Q: The target is a DUF493 domain-containing protein from Bacteroidota: MKQDFEGLRKKLYKISFPDLYLFKFIVKSDVKKIAQIEALFNSDNAQIRLTESSKGTFVSISVKEIMLSSDEIINIYIQSSKIEGVIAL

The starting minibinder is: SLEKELKEAIKKGKSLEELLFFILEVAIEQSGGKDFDKIVKKYMKILKKAGYNLEAIEAAFLQ

Modelled complex:
Amino acid sequence: MKQDFEGLRKKLYKISFPDLYLFKFIVKSDVKKIAQIEALFNSDNAQIRLTESSKGTFVSISVKEIMLSSDEIINIYIQSSKIEGVIAL
Amino acid sequence: SLEKELKEAIKKGKSLEELLFFILEVAIEQSGGKDFDKIVKKYMKILKKAGYNLEAIEAAFLQ
């Protein structure tokens, strides 16, 4: 199934930038996977929060960062899609 | 049933994150590692029918 970000892009056209955008990802609890997601963001400006699933098998990564354009947001989703086993909310 | 539990969680107003954690934990437990993606896809369809927006998830996860 091909990735299609046009629906997301349409929703982003309604946003006035800069915008404090909330990203959420779920990955298997793996330090390497978590680090790969965190590396997509500017550590100085990103607010990152980790939450574990009930059995600790999965972790949710919540990132709040000020985004300057819809293209910046789309690029984050594109980059995260290259990381195996990452679910973007 | 697991579908019934998922629908009850939706009724209680659980967040998409909480619902996905439930689905993923169930899927890993049920799959034994073989049908994980199939099980996740099945339950994700229930969320979509319940009105959750899964566009980004479908693009990144369900190929």

A: Every structure and every effect on binding described here comes from computation, not experiment.

Q: Which way does L24I, in the binder's second helix, move binding?

A: Downward: predicted binding deteriorates. Leu24 rests against the target's Ile26, Phe58 and Ile87, whereas the mutant has no reliable docked position. Isoleucine is just as hydrophobic but branches next to the backbone, which may suit this patch or the helix poorly. The starting design remains the parent.

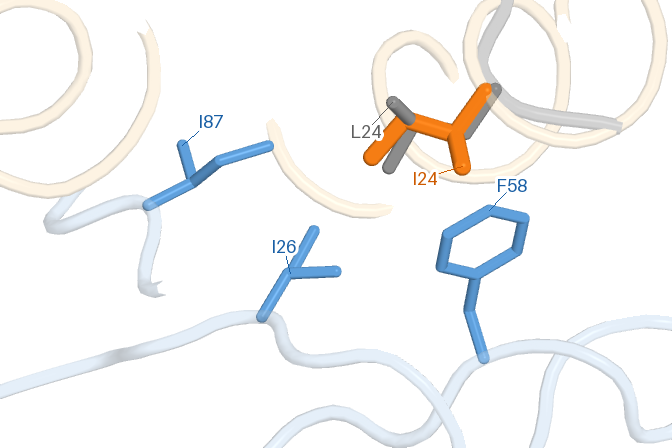
L24I laid onto the parent's pose, with the old side chain gray, the new one orange, and the target's Ile26, Phe58 and Ile87 blue. Each close-up shows one of several predicted models, with close polar atoms joined by dashes; only those that persist from model to model count as bonds in the text.

Q: Do L20M and A60S together impair binding?

A: No, they are predicted to improve it. In helix 2, Met20 only grazes the target's Ile26 and Leu89, which Leu20 sits against. In helix 4, Ala60 hardly reaches the target, but Ser60 nestles against its Ile87 and Ala88 and hydrogen-bonds to the Ala88 backbone. Binder Ala56 also gains contact with target Ala88 and Leu89. The serine is a plausible cause, though neither edit is tested alone. This mutant becomes the parent.

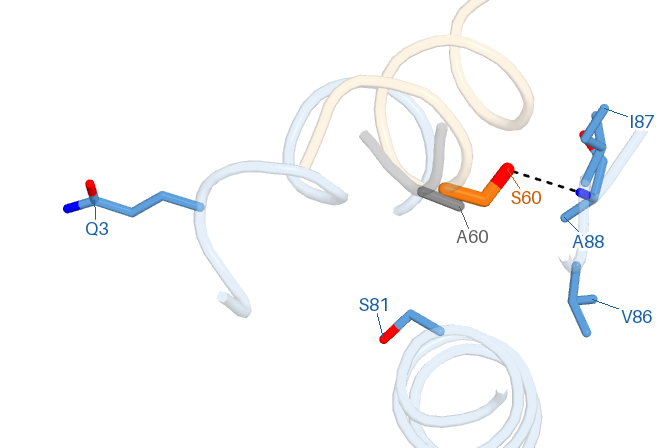
A60S beside the target's Ser81, Val86, Ile87 and Ala88.

Q: How would you describe the impact of E55Q, in helix 4?

A: Negligible, according to the prediction. Glutamine keeps the contact with the target's Gly7 but gives up Glu55's salt bridge to target Lys11. That charge pair seems to contribute little, as is common near solvent. The parent stays.

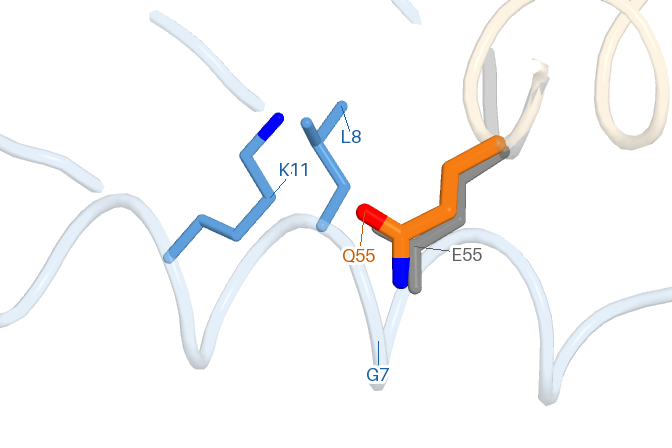
E55Q near the target's Gly7, Leu8 and Lys11.

Q: Are E5K and S60A, taken together, positive, negative or null for affinity?

A: Negative, the model suggests, so neither is kept. Binder position 5, in helix 1, has no lasting target contact with either side chain. Ala60 lies against the target's Ser81, losing serine's hold on Ile87 and Ala88 and its hydrogen bond. That points to the missing hydroxyl, although the charge reversal could also matter.

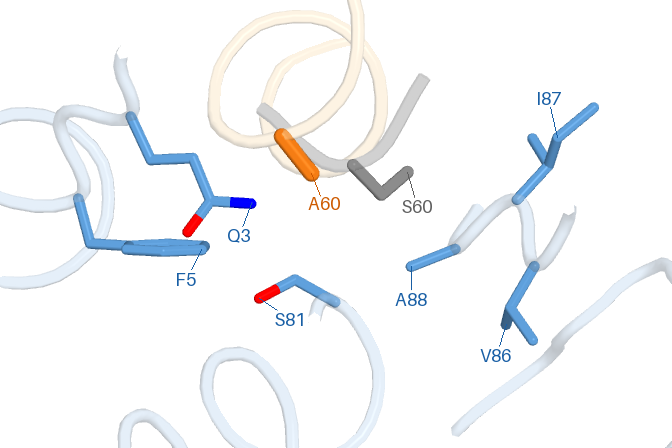
S60A with the target's Ser81, Ile87 and Ala88.

Q: After L24Y and I57V, does the binder hold the target more or less tightly?

A: Less tightly, by prediction. Tyr24 meets the same three target residues as leucine. Val57, in helix 4, preserves isoleucine's contacts with target Ile87 and Leu89 and the backbone hydrogen bond to Ala88. Binder Glu25 switches a hydrogen bond from target Thr57 to Ser54. These contacts don't explain the drop; tyrosine may be too bulky, or valine too small. Both edits are dropped.

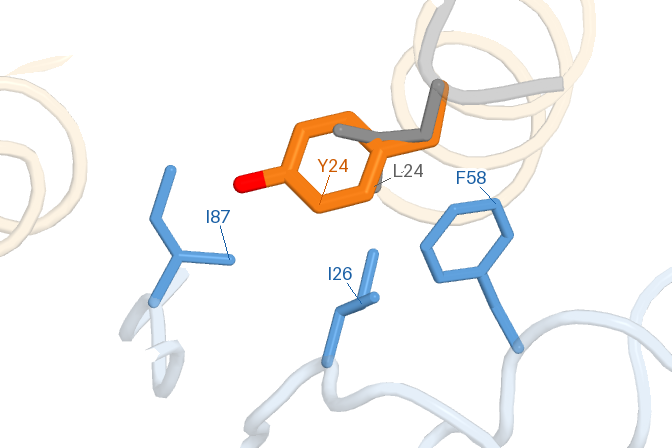
L24Y against the target's Ile26, Phe58 and Ile87.

Q: Is L24M a good idea or a bad one for binding?

A: Neither, really: computed binding holds steady. Methionine covers the target's Ile26, Phe58 and Ile87 as leucine does, although binder Ser60 eases away from target Ile87 and Ala88. A flexible, unbranched hydrophobic chain can presumably adapt to this patch. The parent keeps Leu24.

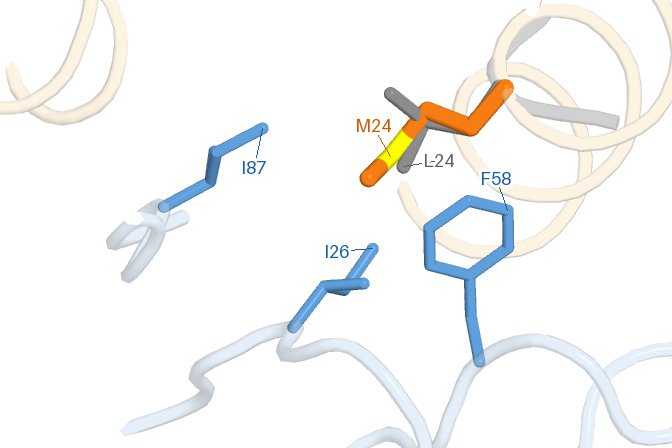
L24M among the target's Ile26, Phe58 and Ile87.

Q: In which direction do F21M and E25D, both in helix 2, shift binding?

A: In neither direction, as modelled. Phe21 spreads over the target's Ile26, Thr51 to Ser53, and Phe58 to Ser60; methionine reaches all but Thr51. The shorter Asp25 loses target Thr57 and Phe58, but still hydrogen-bonds to Ser53 and the Lys55 backbone, and adds the Ser54 backbone. A carboxylate of either length appears able to grip this target loop. The parent is unchanged.

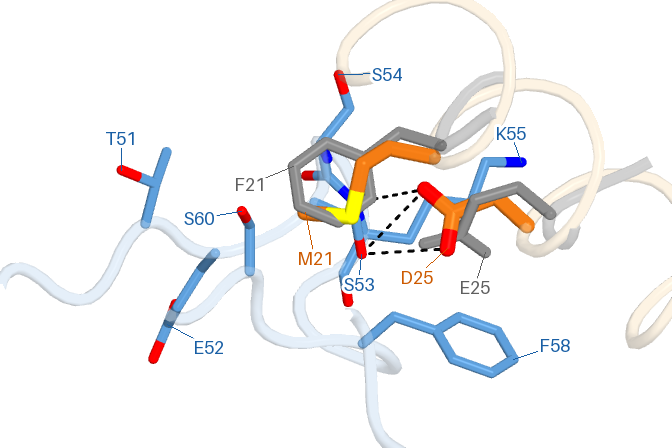
F21M and E25D with the target's Thr51, Ser53, Ser54, Lys55 and Phe58.

Q: Does F21L impair binding?

A: No; predicted binding is left intact. Leucine gives up the target's Thr51, Glu52 and Val59 but retains Ile26, Ser53, Phe58 and Ser60, while binder Glu25 settles against target Thr57. Covering the middle of this surface seems sufficient, even without an aromatic ring. Phe21 stays in the parent.

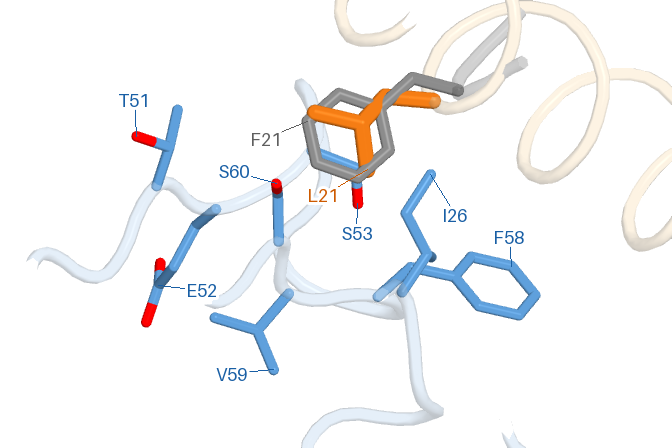
F21L over the target's Ile26, Ser53, Phe58 and Ser60.

Q: What impact does F21R have?

A: A strongly negative one, in the prediction, and it is discarded. Phenylalanine's broad footprint gives way to a complex that cannot be placed with confidence. Arginine probably forces a charge against the target's hydrophobic Ile26 and Phe58, which the nonpolar leucine and methionine avoid.

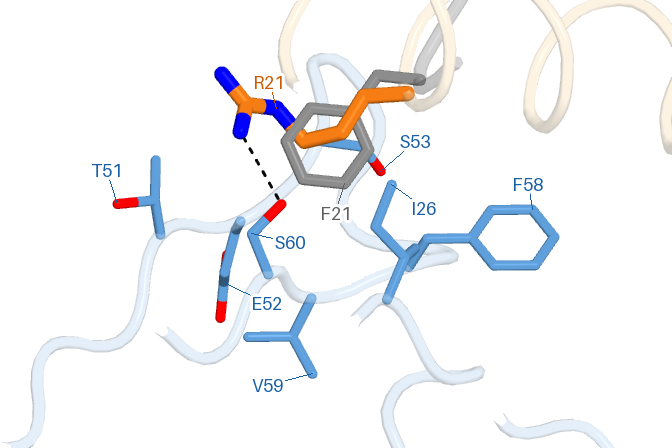
F21R with the target's Ile26, Thr51, Phe58 and Ser60.

Q: Rate F36Y, in helix 3, as positive, negative or null for affinity.

A: Null, most likely, going by the model. Either ring leans on the target's Phe58, and the added hydroxyl finds no target partner. Binder Ile28 picks up a contact with target Thr57, to no evident benefit. The parent carries on.

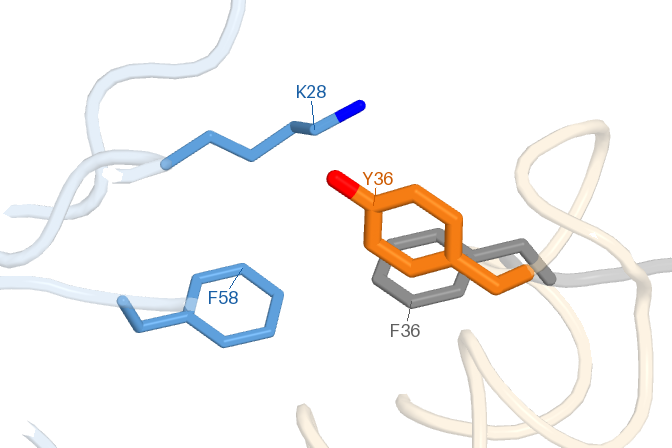
F36Y near the target's Lys28 and Phe58.

Q: With E25I, is binding tighter or looser?

A: Far looser, it is predicted, with no dependable binding position. Glu25 hydrogen-bonds to the target's Ser53, Thr57 and Lys55 backbone. An isoleucine side chain can make none of those bonds, which likely leaves the loop's polar groups unsatisfied. The parent retains glutamate.

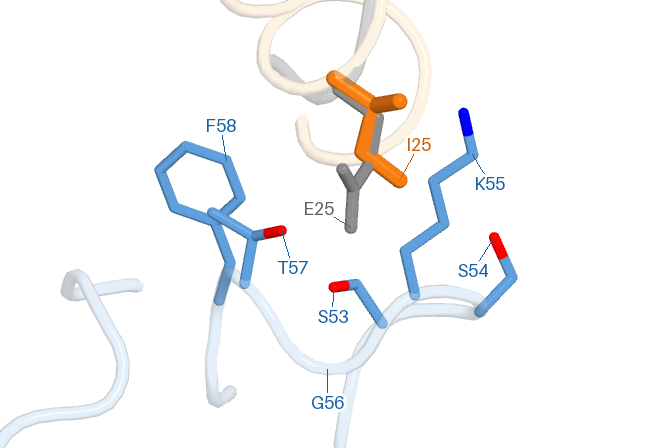
E25I laid onto the parent's pose beside the target's Ser53, Lys55, Thr57 and Phe58.

Q: S60E with Q63H: good or bad for binding?

A: Bad; computed affinity drops. Glu60 merely brushes the target, losing serine's close fit and hydrogen bond at Ala88. Binder Glu17 and Ala56 also lose target Leu89. At the binder's tail, position 63 makes only glancing contact either way. Glutamate may be too large for serine's niche, though histidine's share is unknown. Neither edit is carried forward.

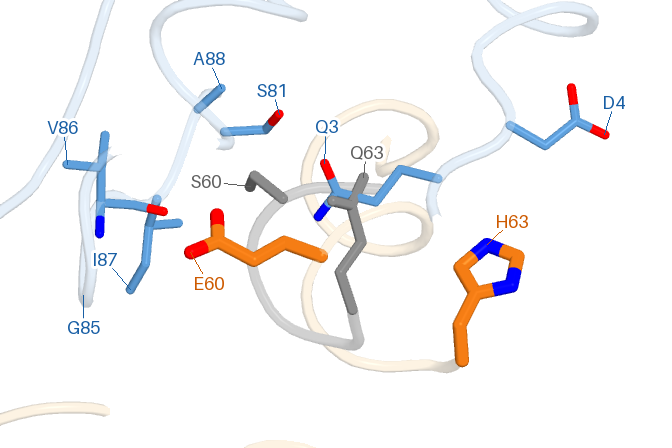
S60E and Q63H near the target's Gln3, Asp4, Ile87 and Ala88.

Q: Which way does L24I move binding now that the parent carries Met20 and Ser60?

A: Sharply downward, in the model. Ile24 does reach the target's Ile26, Phe58 and Ile87, and binder Met20 gains target Leu89. But three other links go: binder Glu25 to target Thr57, Glu55 to Lys11, and Ser60 to Ile87. The early branch may unsettle how the whole binder sits, so Leu24 remains.

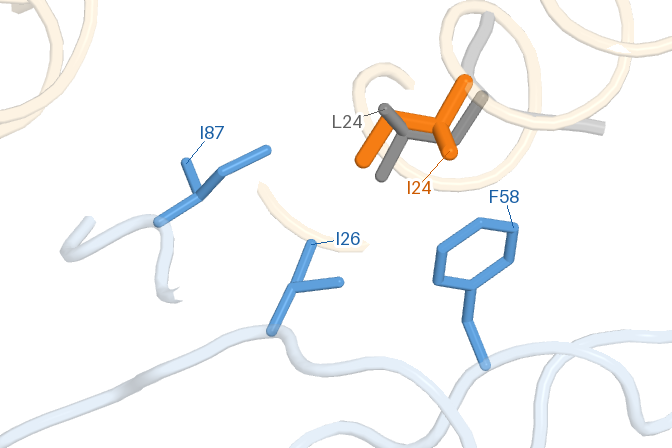
L24I facing the target's Ile26, Phe58 and Ile87.

Q: Does A56L, in helix 4, impair binding?

A: No, predicted binding improves. Alanine touches the target's Ala88 and Leu89; leucine keeps both and extends to Tyr77 on a target helix. The larger side chain probably fills spare room and buries more hydrophobic surface. This mutant is the new parent.

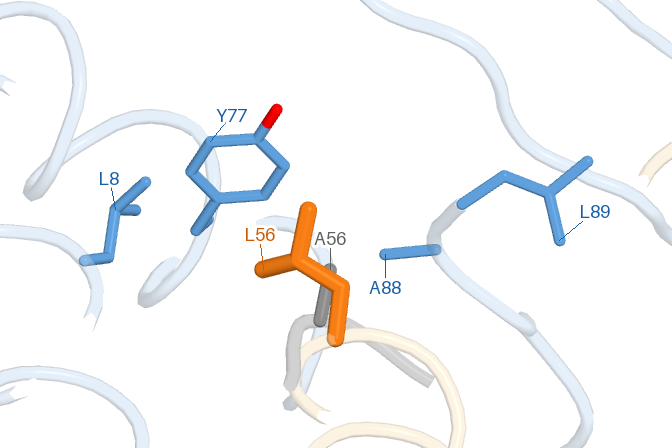
A56L with the target's Leu8, Tyr77, Ala88 and Leu89.

Q: How would you describe the impact of E55Y?

A: Positive, the prediction indicates. Tyrosine gives up the salt bridge to the target's Lys11, but lies against both Gly7 and Leu8 and hydrogen-bonds to both backbones. Glutamate rests only on Gly7 and bonds to the Leu8 backbone. Since glutamine gains nothing here, the benefit likely comes from the ring and hydroxyl rather than from removing the charge. Tyr55 joins the parent.

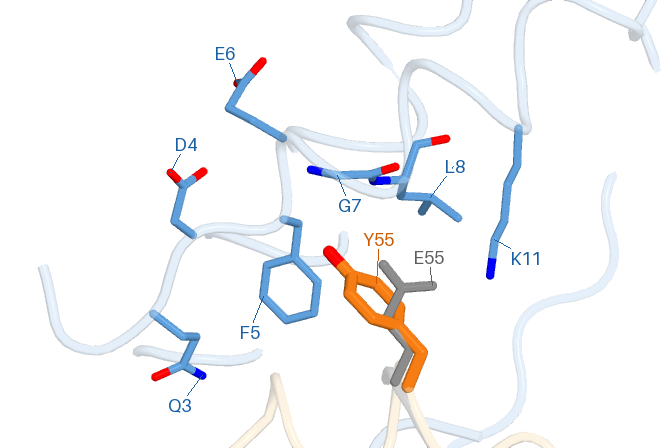
E55Y beside the target's Gly7, Leu8 and Lys11.

Q: Is I28R, in helix 2, positive, negative or null for affinity?

A: Null, as computed. Ile28 touches the target's Phe58; arginine instead lies against and hydrogen-bonds to Thr57, bringing its positive charge near target Lys55. Binder Leu56 gains target Leu8, while binder Glu25 and Tyr55 each lose a hydrogen bond to the target backbone. Gains and losses may cancel, and the parent stands.

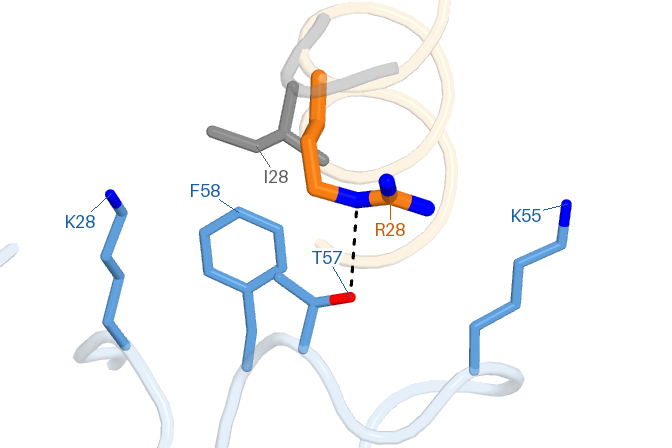
I28R near the target's Lys55, Thr57 and Phe58.

Q: After F21M and E25N, does the binder bind more or less tightly?

A: Less tightly, the model suggests. Met21 still covers the target's Ile26, Ser53, Phe58 and Val59, but Asn25 only skims the loop, without glutamate's hydrogen bonds. Binder Tyr55 trades its bond to target Leu8 for contact with Phe5, and binder Met20 gains target Leu89. Met21 is tolerated alongside Asp25 in an earlier parent, so the missing negative charge is the likelier cause. Neither edit is kept.

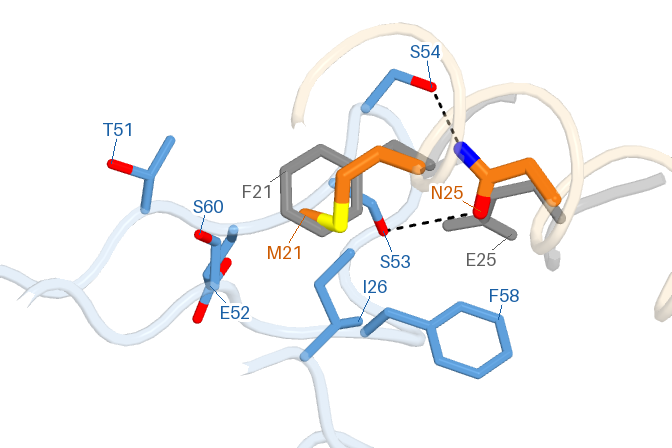
F21M and E25N with the target's Ile26, Ser53, Ser54 and Phe58.

Q: Which design comes out best overall?

A: The one carrying L20M, E55Y, A56L and A60S. It is predicted to bind far better than the starting design, with a confidently modelled interface.

Its sequence is: SLEKELKEAIKKGKSLEELMFFILEVAIEQSGGKDFDKIVKKYMKILKKAGYNLYLIEASFLQ

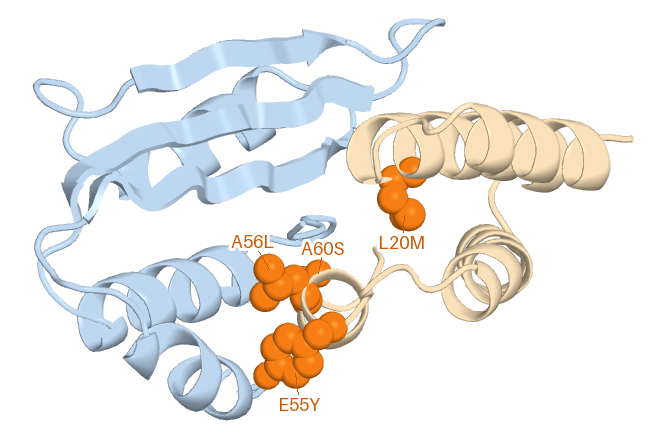
The final complex, with the target pale blue, the binder pale orange, and side chains that differ from the start as orange spheres.

Q: What does this target want from a binder?

A: The predictions favor hydrophobic cover from helix 2 over the target's Ile26, Phe58 and Ile87. Binder position 21 takes phenylalanine, leucine or apparently methionine, and position 24 takes leucine or methionine. Position 25 does best with an acidic side chain that hydrogen-bonds to the target loop around Ser53. Positions 28 and 36 seem more forgiving.

On helix 4, they favor tyrosine at 55 against target Gly7 and Leu8, leucine at 56 reaching target Tyr77, and probably a small hydroxyl at 60 for the target's Ala88 backbone, which binder Ile57 also bonds to. Binder Glu17 and Glu29 form salt bridges with target Lys24 and Lys55, but their worth is untested.

They disfavor arginine at binder position 21 and isoleucine at 24 or 25. On the weaker evidence of paired edits, they also caution against asparagine at 25, alanine or glutamate at 60, and tyrosine at 24 combined with valine at 57.